# Editing a nanobody against a DUF952 protein

An arginine on a helix stands out in an otherwise largely acidic patch of the DUF952 domain-containing protein from Chloroflexota. That patch is where our nanobody is modelled to sit. Every structure here is computed, and the effect of each edit is inferred from a model's assessment of the interface rather than measured.

Target sequence: MGIILHITSQATWEAARAAGSYQADTLATEGFIHCSTPTQVIGVANGRFRGQTGLTLLCIEETRVRAAVRYEDCDETGQQFPHIYGPLNLDAVTQALPFPPQADGTFALPPLVPSQRGDEAA

Starting nanobody: QVQLVESGGGLVQPGGSLRLSCVASGFTLRRGTMNWFRQAPGKEREFVAGVRLFNGRTYYADSVKGRFTVSRDDAKNTVYLQMNSLKPEDTGVYYCKRSLWLTPDDLWGQGTQVTVSS

A model of the two together, with the target as the first chain:
């Protein structure tokens, strides 16, 4: 298990920090919060969030998530996406990164801080 | 080309029942999520109930659990909302909505009026 990613608005993230937990709209309407792996997230961003400003990328340590995490392909995309089946506990969120679009409206993955940075062996 | 059309609304007494239909055109009920929302006058649109089309799982707002049931008939390309034990606070315009995860545009119907009044 590793890092999973969630795209949300800055306003929604700030409200969640004040409230002490994060609940995406889809938790009510679909029963889960949509997430992506690092290899999936740019495809989602370009397809669903193209050109949108005011976004934040949440980096989530999957092993710290209290709700169940299931990998599913709801839209027959050919990919299994991680879904959080409950409110997201904030202590599972290791980073909240600004996630602006590039000039052409597409997104680039910002540098992530993995839990196992490789320089420790040196 | 693609559209959703709601029907089945009307006037009903408290404690009564009503079944709403949402007929889909231009796509099949296979991908994404179909939800019911409602909007009372002067209020924001609120989630009522829904179904994930790929596996048939249903979800309900707390205010309607045990009273409302979502179902579907794939041969008729239709999602239903069975509303039982209706209350005045269930009054509003009911909309169906289809959402896909990788597509930016949600698809909404035009709505059907439900009025619960003695």
């Amino acid at each position: 298990m590793g890092i999973i990613l969630h795209i949300t608005s800055q306003a929604t993230w700030e409200a969640a920090r004040a409230a002490g937990s994060y609940q995406a709209d889809t938790l009510a309407t679909e029963g889960f919060i949509h997430c992506s792996t690092p290899t999936q997230v740019i495809g989602v961003a370009n397809g669903r969030f193209r050109g949108q400003t005011g976004l934040t990328l949440l980096c989530i340590e999957e092993t710290r998530v209290r709700a169940a995490v299931r990998y599913e392909d709801c839209d027959e995309t050919g990919q299994q996406f991680p879904h959080i089946y409950g409110p997201l506990n904030l202590d599972a969120v290791t980073q909240a990164l600004p996630f602006p679009p590039q000039a052409d409206g597409t997104f680039a993955l910002p540098p992530l801080v993995p839990s196992q940075r490789g320089d420790e062996a040196a | 080309q693609v559209q959703l059309v709601e029907s089945g609304g009307g006037l009903v007494q408290p404690g009564g029942s009503l079944r709403l239909s949402c007929v889909a055109s231009g796509f099949t009920l296979r991908r994404g999520t179909m939800n019911w929302f409602r909007q009372a006058p002067g209020k924001e649109r609120e989630f009522v109930a829904g179904v994930r089309l790929f596996n048939g799982r249903t979800y309900y707002a707390d205010s309607v659990k045990g009273r409302f049931t979502v179902s579907r008939d794939d041969a008729k390309n239709t999602v239903y909302l069975q509303m039982n034990s209706l209350k005045p606070e269930d009054t509003g315009v009911y909309y169906c909505k289809r959402s896909l995860w990788l597509t930016p545009d949600d698809l909404w119907g035009q709505g059907t009026q439900v009025t619960v009044s003695s």

The nanobody's CDR1 loop meets target E30, D75 and E76, CDR2 covers target F32 and its surroundings, and CDR3 reaches the arginine, target R48. Each variant is built on and compared with the template, the best design so far. Target residues are always labelled as such, and all others are the nanobody's. Numbering is sequential along each chain, not by an antibody scheme.

1. What does F54K+R57Y+W101Q do? It comes out behind in the prediction. In the template, F54 of CDR2 rests on target E72 and C74, and W101 of CDR3 lies against target H34, V44 and R48. The variant cannot be placed reliably. Losing both rings may outweigh any relief from removing R57's charge near target R70, though the edits cannot be separated.

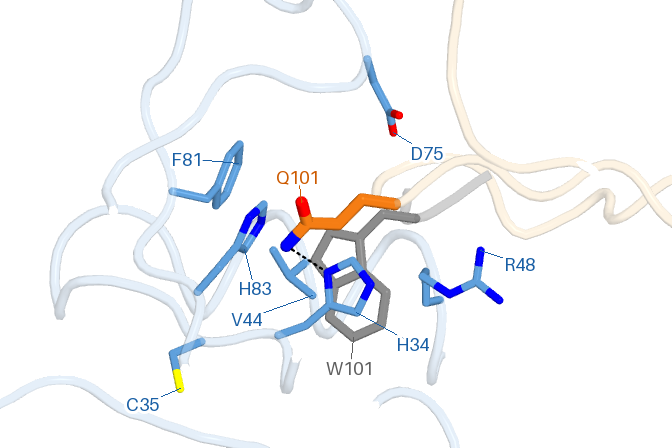
W101Q, with the old side chain in gray, the new one in orange, and target residues including H34, V44 and R48 in blue. The close-ups each come from a single predicted structure, whose polar contacts are dashed; the text follows the consensus of the predictions, so the two can differ.

2. How does the charge reversal R52D fare in CDR2? By the model, it is less likely to bind. R52 hydrogen-bonds to target Y85 and the backbone of target E30, and touches target F32. No dependable pose emerges with aspartate, which is probably too short for those bonds and ill-suited to acidic surroundings.

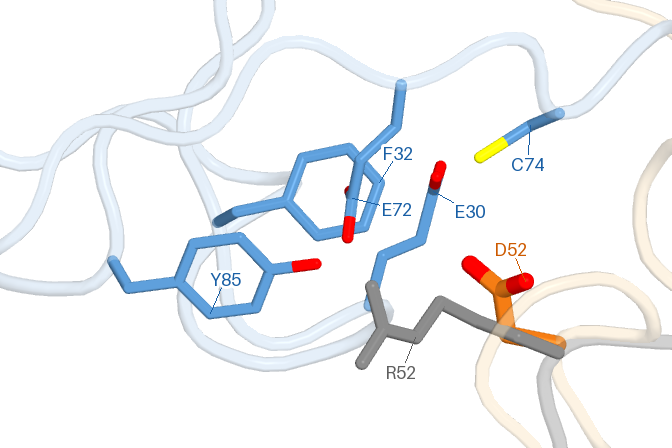
R52D beside target E30, F32 and Y85.

3. What happens when G32A adds a methyl group to CDR1? The variant falls behind in the prediction. G32 hydrogen-bonds through its backbone to target D75, and alanine leaves the pose uncertain. The contacts do not explain why, since alanine has the same backbone groups.

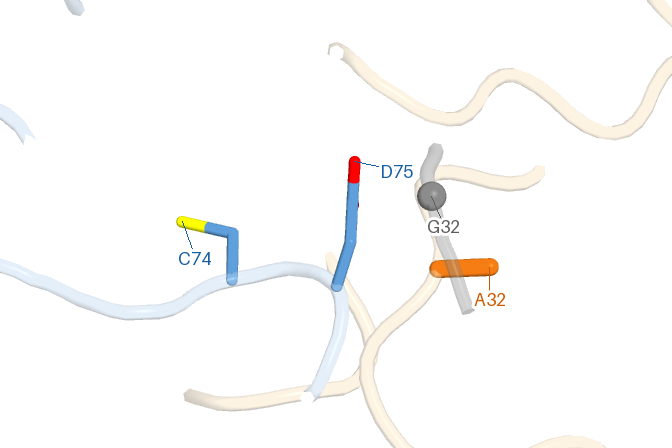
G32A near target C74 and D75.

4. And G32K+N35R+P104A? This variant comes out about level, so the template stays. In CDR1, K32 forms a salt bridge with target E76 in place of glycine's backbone bond, so a side chain can fit here. R35 pairs with target E30 and bonds to target T29, which asparagine only grazed. In CDR3, A104 stays against target R48 and adds a backbone bond to target G47, while R31 loses contact with target D75. New bonds need not mean a net gain.

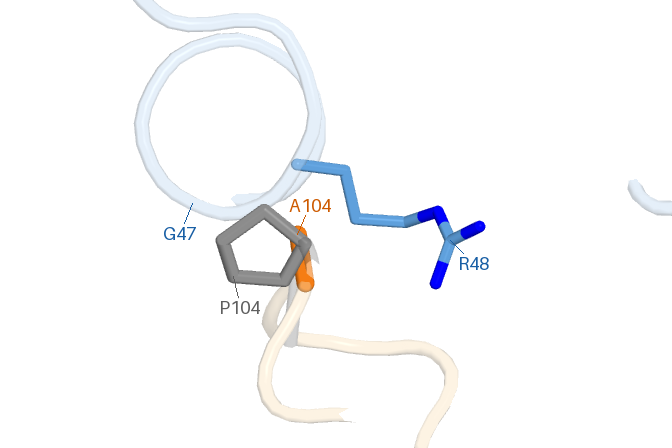
P104A beside target G47 and R48.

5. What does L102S do in CDR3? It makes binding less likely, by the model. L102 nestles against target V44 and T77, whereas the serine variant has no trustworthy pose. A small polar side chain probably cannot replace that nonpolar packing.

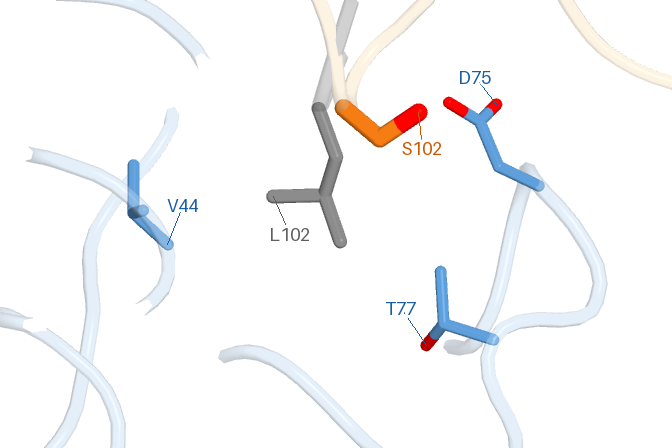
L102S laid onto the earlier design's pose, with target V44, D75 and T77.

6. Where does R30H+G32E+L100V land? It lands behind the template in the prediction. R30 had a salt bridge with target E76, and L100 lay against target D75, but the new contacts are uncertain. Removing a positive charge and adding a negative one beside this acidic loop is a plausible cause, although no edit is isolated.

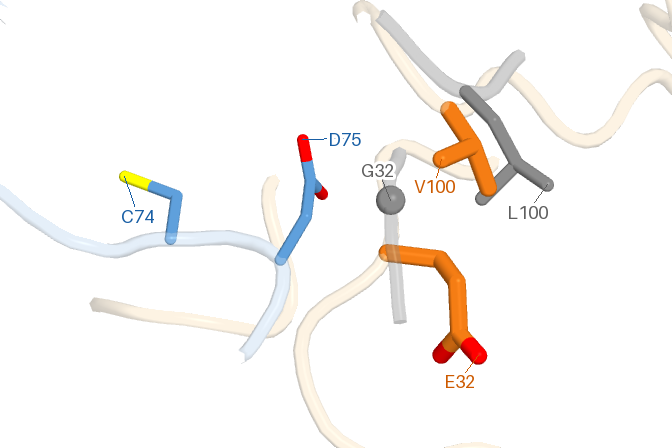
L100V and G32E near target C74 and D75.

7. How does the model respond to T103I in CDR3? It finds binding about as likely as before, and the edit is not kept. Threonine only brushes target G47 and R48, and isoleucine makes no lasting contact. Elsewhere, Y59 gains a hydrogen bond to target T29 and L100 loses one to target R48. Position 103 seems peripheral.

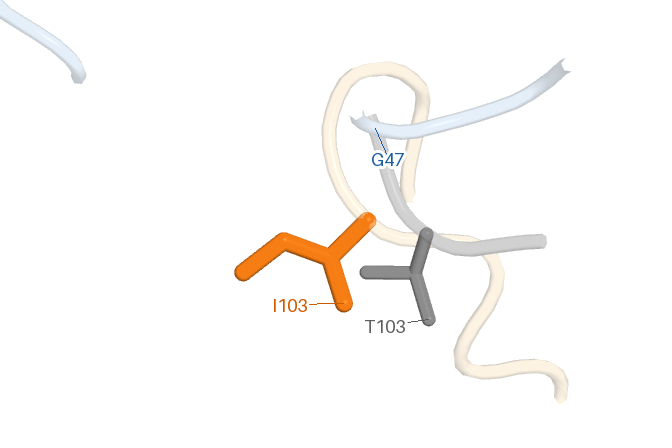
T103I near target G47.

8. What comes of R52F+R57G+T103A? The variant trails in the prediction, with no settled pose. Phenylalanine has bulk but cannot supply R52's hydrogen bonds to target E30 and Y85. That would fit the R52D result, though the other edits may contribute.

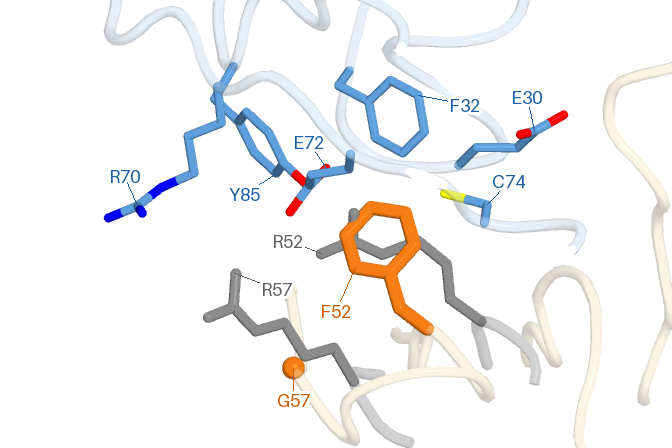
R52F and R57G with target E30, F32, R70 and Y85.

9. What does swapping rings with F54W do? It comes out far ahead in the prediction and becomes the template. Tryptophan keeps phenylalanine's contacts with target E72 and C74 and also reaches target F32, so the larger ring probably covers this surface more fully. N35 and Y59 also gain hydrogen bonds to the backbone of target T29, while Y59 leaves target G31.

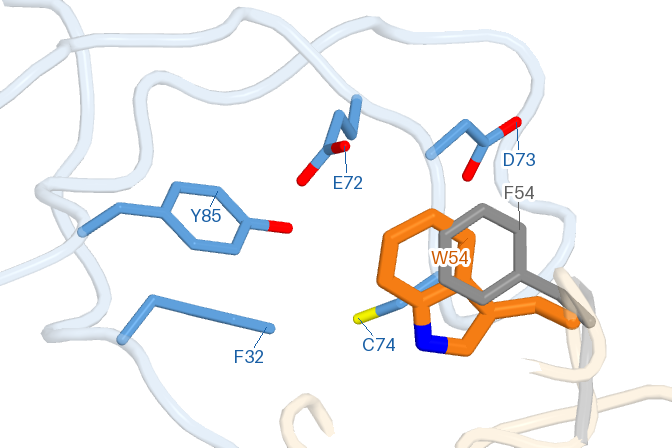
F54W among target F32, E72, C74 and Y85.

10. How about T33V in CDR1? By the model, it is more likely to bind, and it joins F54W in the template. Both side chains lie against target E30, so the contacts show no clear cause. Valine replaces a hydroxyl with a methyl in a similar shape, which may suit the carbon stretch of the glutamate.

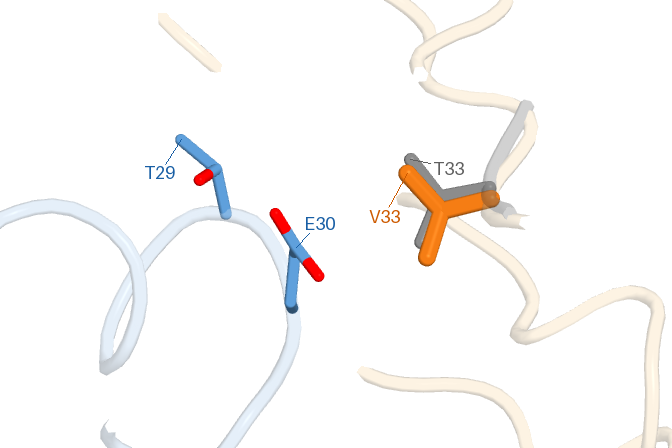
T33V beside target T29 and E30.

11. What is the effect of V33T+W54G+L100T? The variant drops far behind in the prediction, and its placement is unreliable. It undoes the valine edit, removes the ring that covers target F32, E72 and C74, and shortens the side chain beside target D75. Losses at 33 and 54 would fit the single edits there, while the share of L100T is unknown.

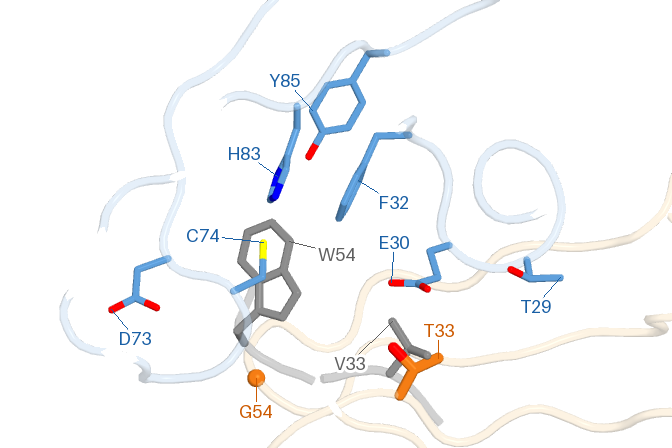
W54G and V33T with target E30, F32 and C74.

12. How does V33L compare? It is less likely to bind, by the model. Leucine still touches target E30, and W54 gains a hydrogen bond to target E72, but L102 loses target V44. With valine ahead of both threonine and leucine, position 33 appears to prefer a side chain that is compact as well as nonpolar.

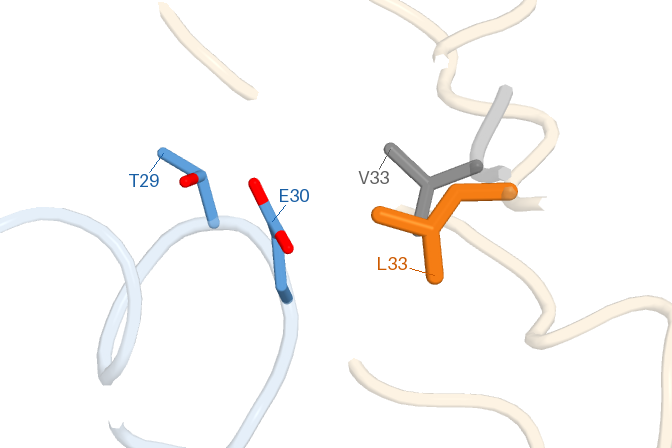
V33L beside target T29 and E30.

13. What about R31K+V33N+P104R? The prediction puts it far behind. K31 still touches target D75 and E76 but lacks arginine's bond to the target D75 backbone. N33 adds a bond to target T29, yet brings polarity where valine was favored. R104 presses on target R48, which proline only skimmed, bringing like charges together. Any of these could contribute.

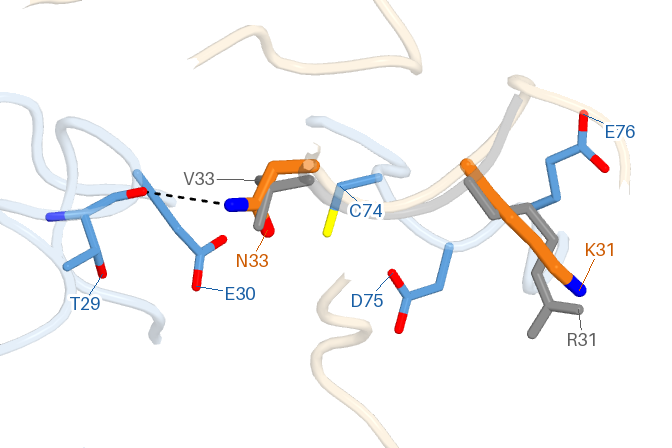
R31K and V33N with target T29, E30, D75 and E76.

14. How does R31S+R52W+L102K turn out? By the model, it is far less likely to bind, and no convincing pose appears. Each loop loses a contacting side chain: R31 at target D75 and E76, R52 at target E30, F32 and Y85, and L102 at target V44, T77 and F81. Lysine probably suits that largely nonpolar spot poorly, but the blame cannot be divided.

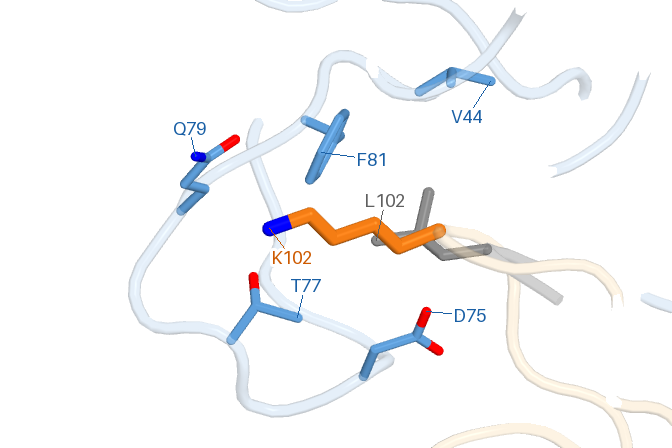
L102K among target V44, T77 and F81.

15. What does lengthening a CDR3 acid with D105E do? The variant comes out roughly even, and the template is unchanged. Neither aspartate nor glutamate holds a contact with the target, and the charge stays the same.

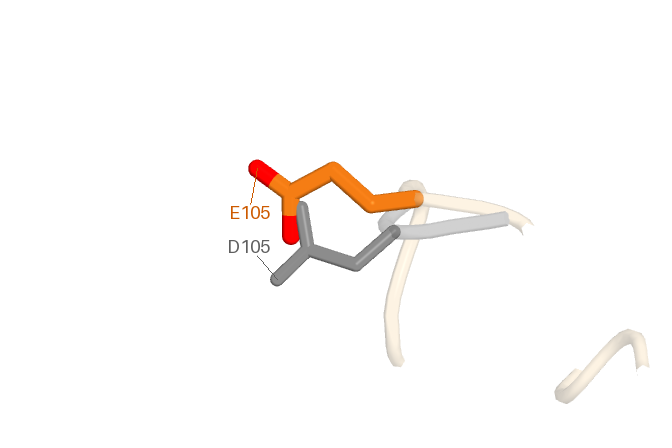
D105E, with no target residue close enough to draw.

16. And the neighboring edit, D106E? Predicted binding is about the same, so the template stands. This position also makes no consistent contact before or after, which probably leaves the extra methylene little to affect.

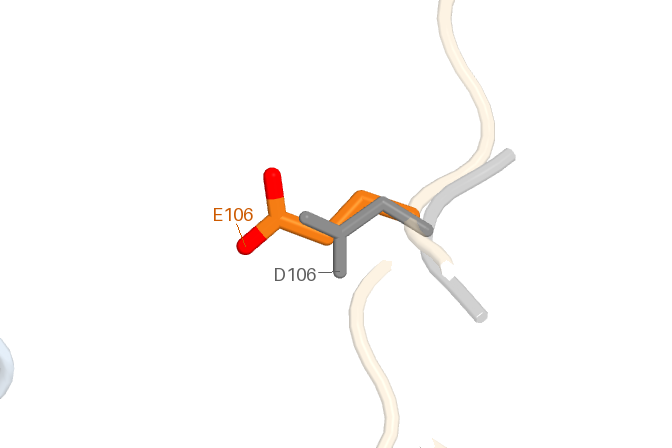
D106E, with no target residue within drawing distance.

17. What follows from R57G+P104M+D106E? It comes out ahead in the prediction, and all three edits enter the template. M104 settles against target R48, where proline made only glancing contact, while 57 and 106 stay out of steady contact. W54 and N55 gain hydrogen bonds to target E72, and L100 loses its backbone bond to target R48. Methionine's packing or a more flexible CDR2 may help, but only D106E has been tried alone, and it was neutral.

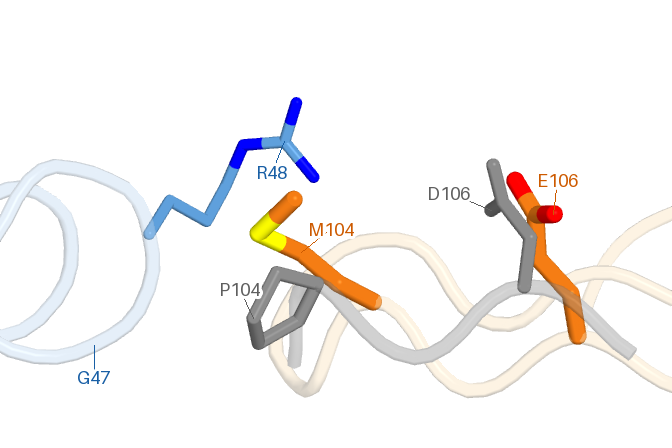
P104M and D106E with target G47 and R48.

18. How does Y59L fare in CDR2? It is about as likely to bind, by the model, and is not carried forward. Leucine keeps tyrosine's packing against target T29 and E30 but gives up the bond to the target T29 backbone, suggesting that this bond is dispensable.

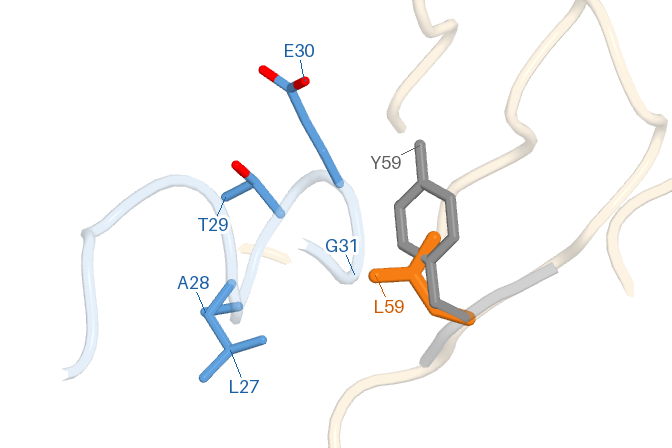
Y59L beside target A28, T29, E30 and G31.

The best design carries T33V+F54W+R57G+P104M+D106E. It comes out far ahead of the start in the prediction, with a confidently modelled interface.

Final nanobody: QVQLVESGGGLVQPGGSLRLSCVASGFTLRRGVMNWFRQAPGKEREFVAGVRLWNGGTYYADSVKGRFTVSRDDAKNTVYLQMNSLKPEDTGVYYCKRSLWLTMDELWGQGTQVTVSS

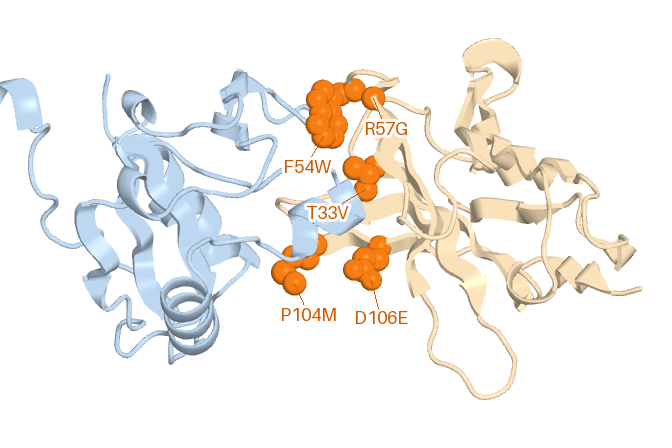
The whole final complex, with the target in pale blue, the nanobody in pale orange, and side chains that differ from the start as orange spheres.

What does this target want from a binder? The predictions most clearly favor tryptophan at 54, spanning target F32, E72 and C74, and a compact, nonpolar valine at 33 against target E30. They also favor keeping the long hydrogen-bond donor R52 and the nonpolar L102. With support only from combined edits, they favor R30 and R31 by the target's acidic loop, W101 against target H34, V44 and R48, and an uncharged residue such as methionine at 104.

Positions 59, 103, 105 and 106 tolerate the single edits tried. The predictions argue against an acid at 52, serine at 102, leucine at 33 and alanine at 32. Less directly, they discourage stripping the rings from 54 or 101 and placing like charges beside target D75, E76 or R48.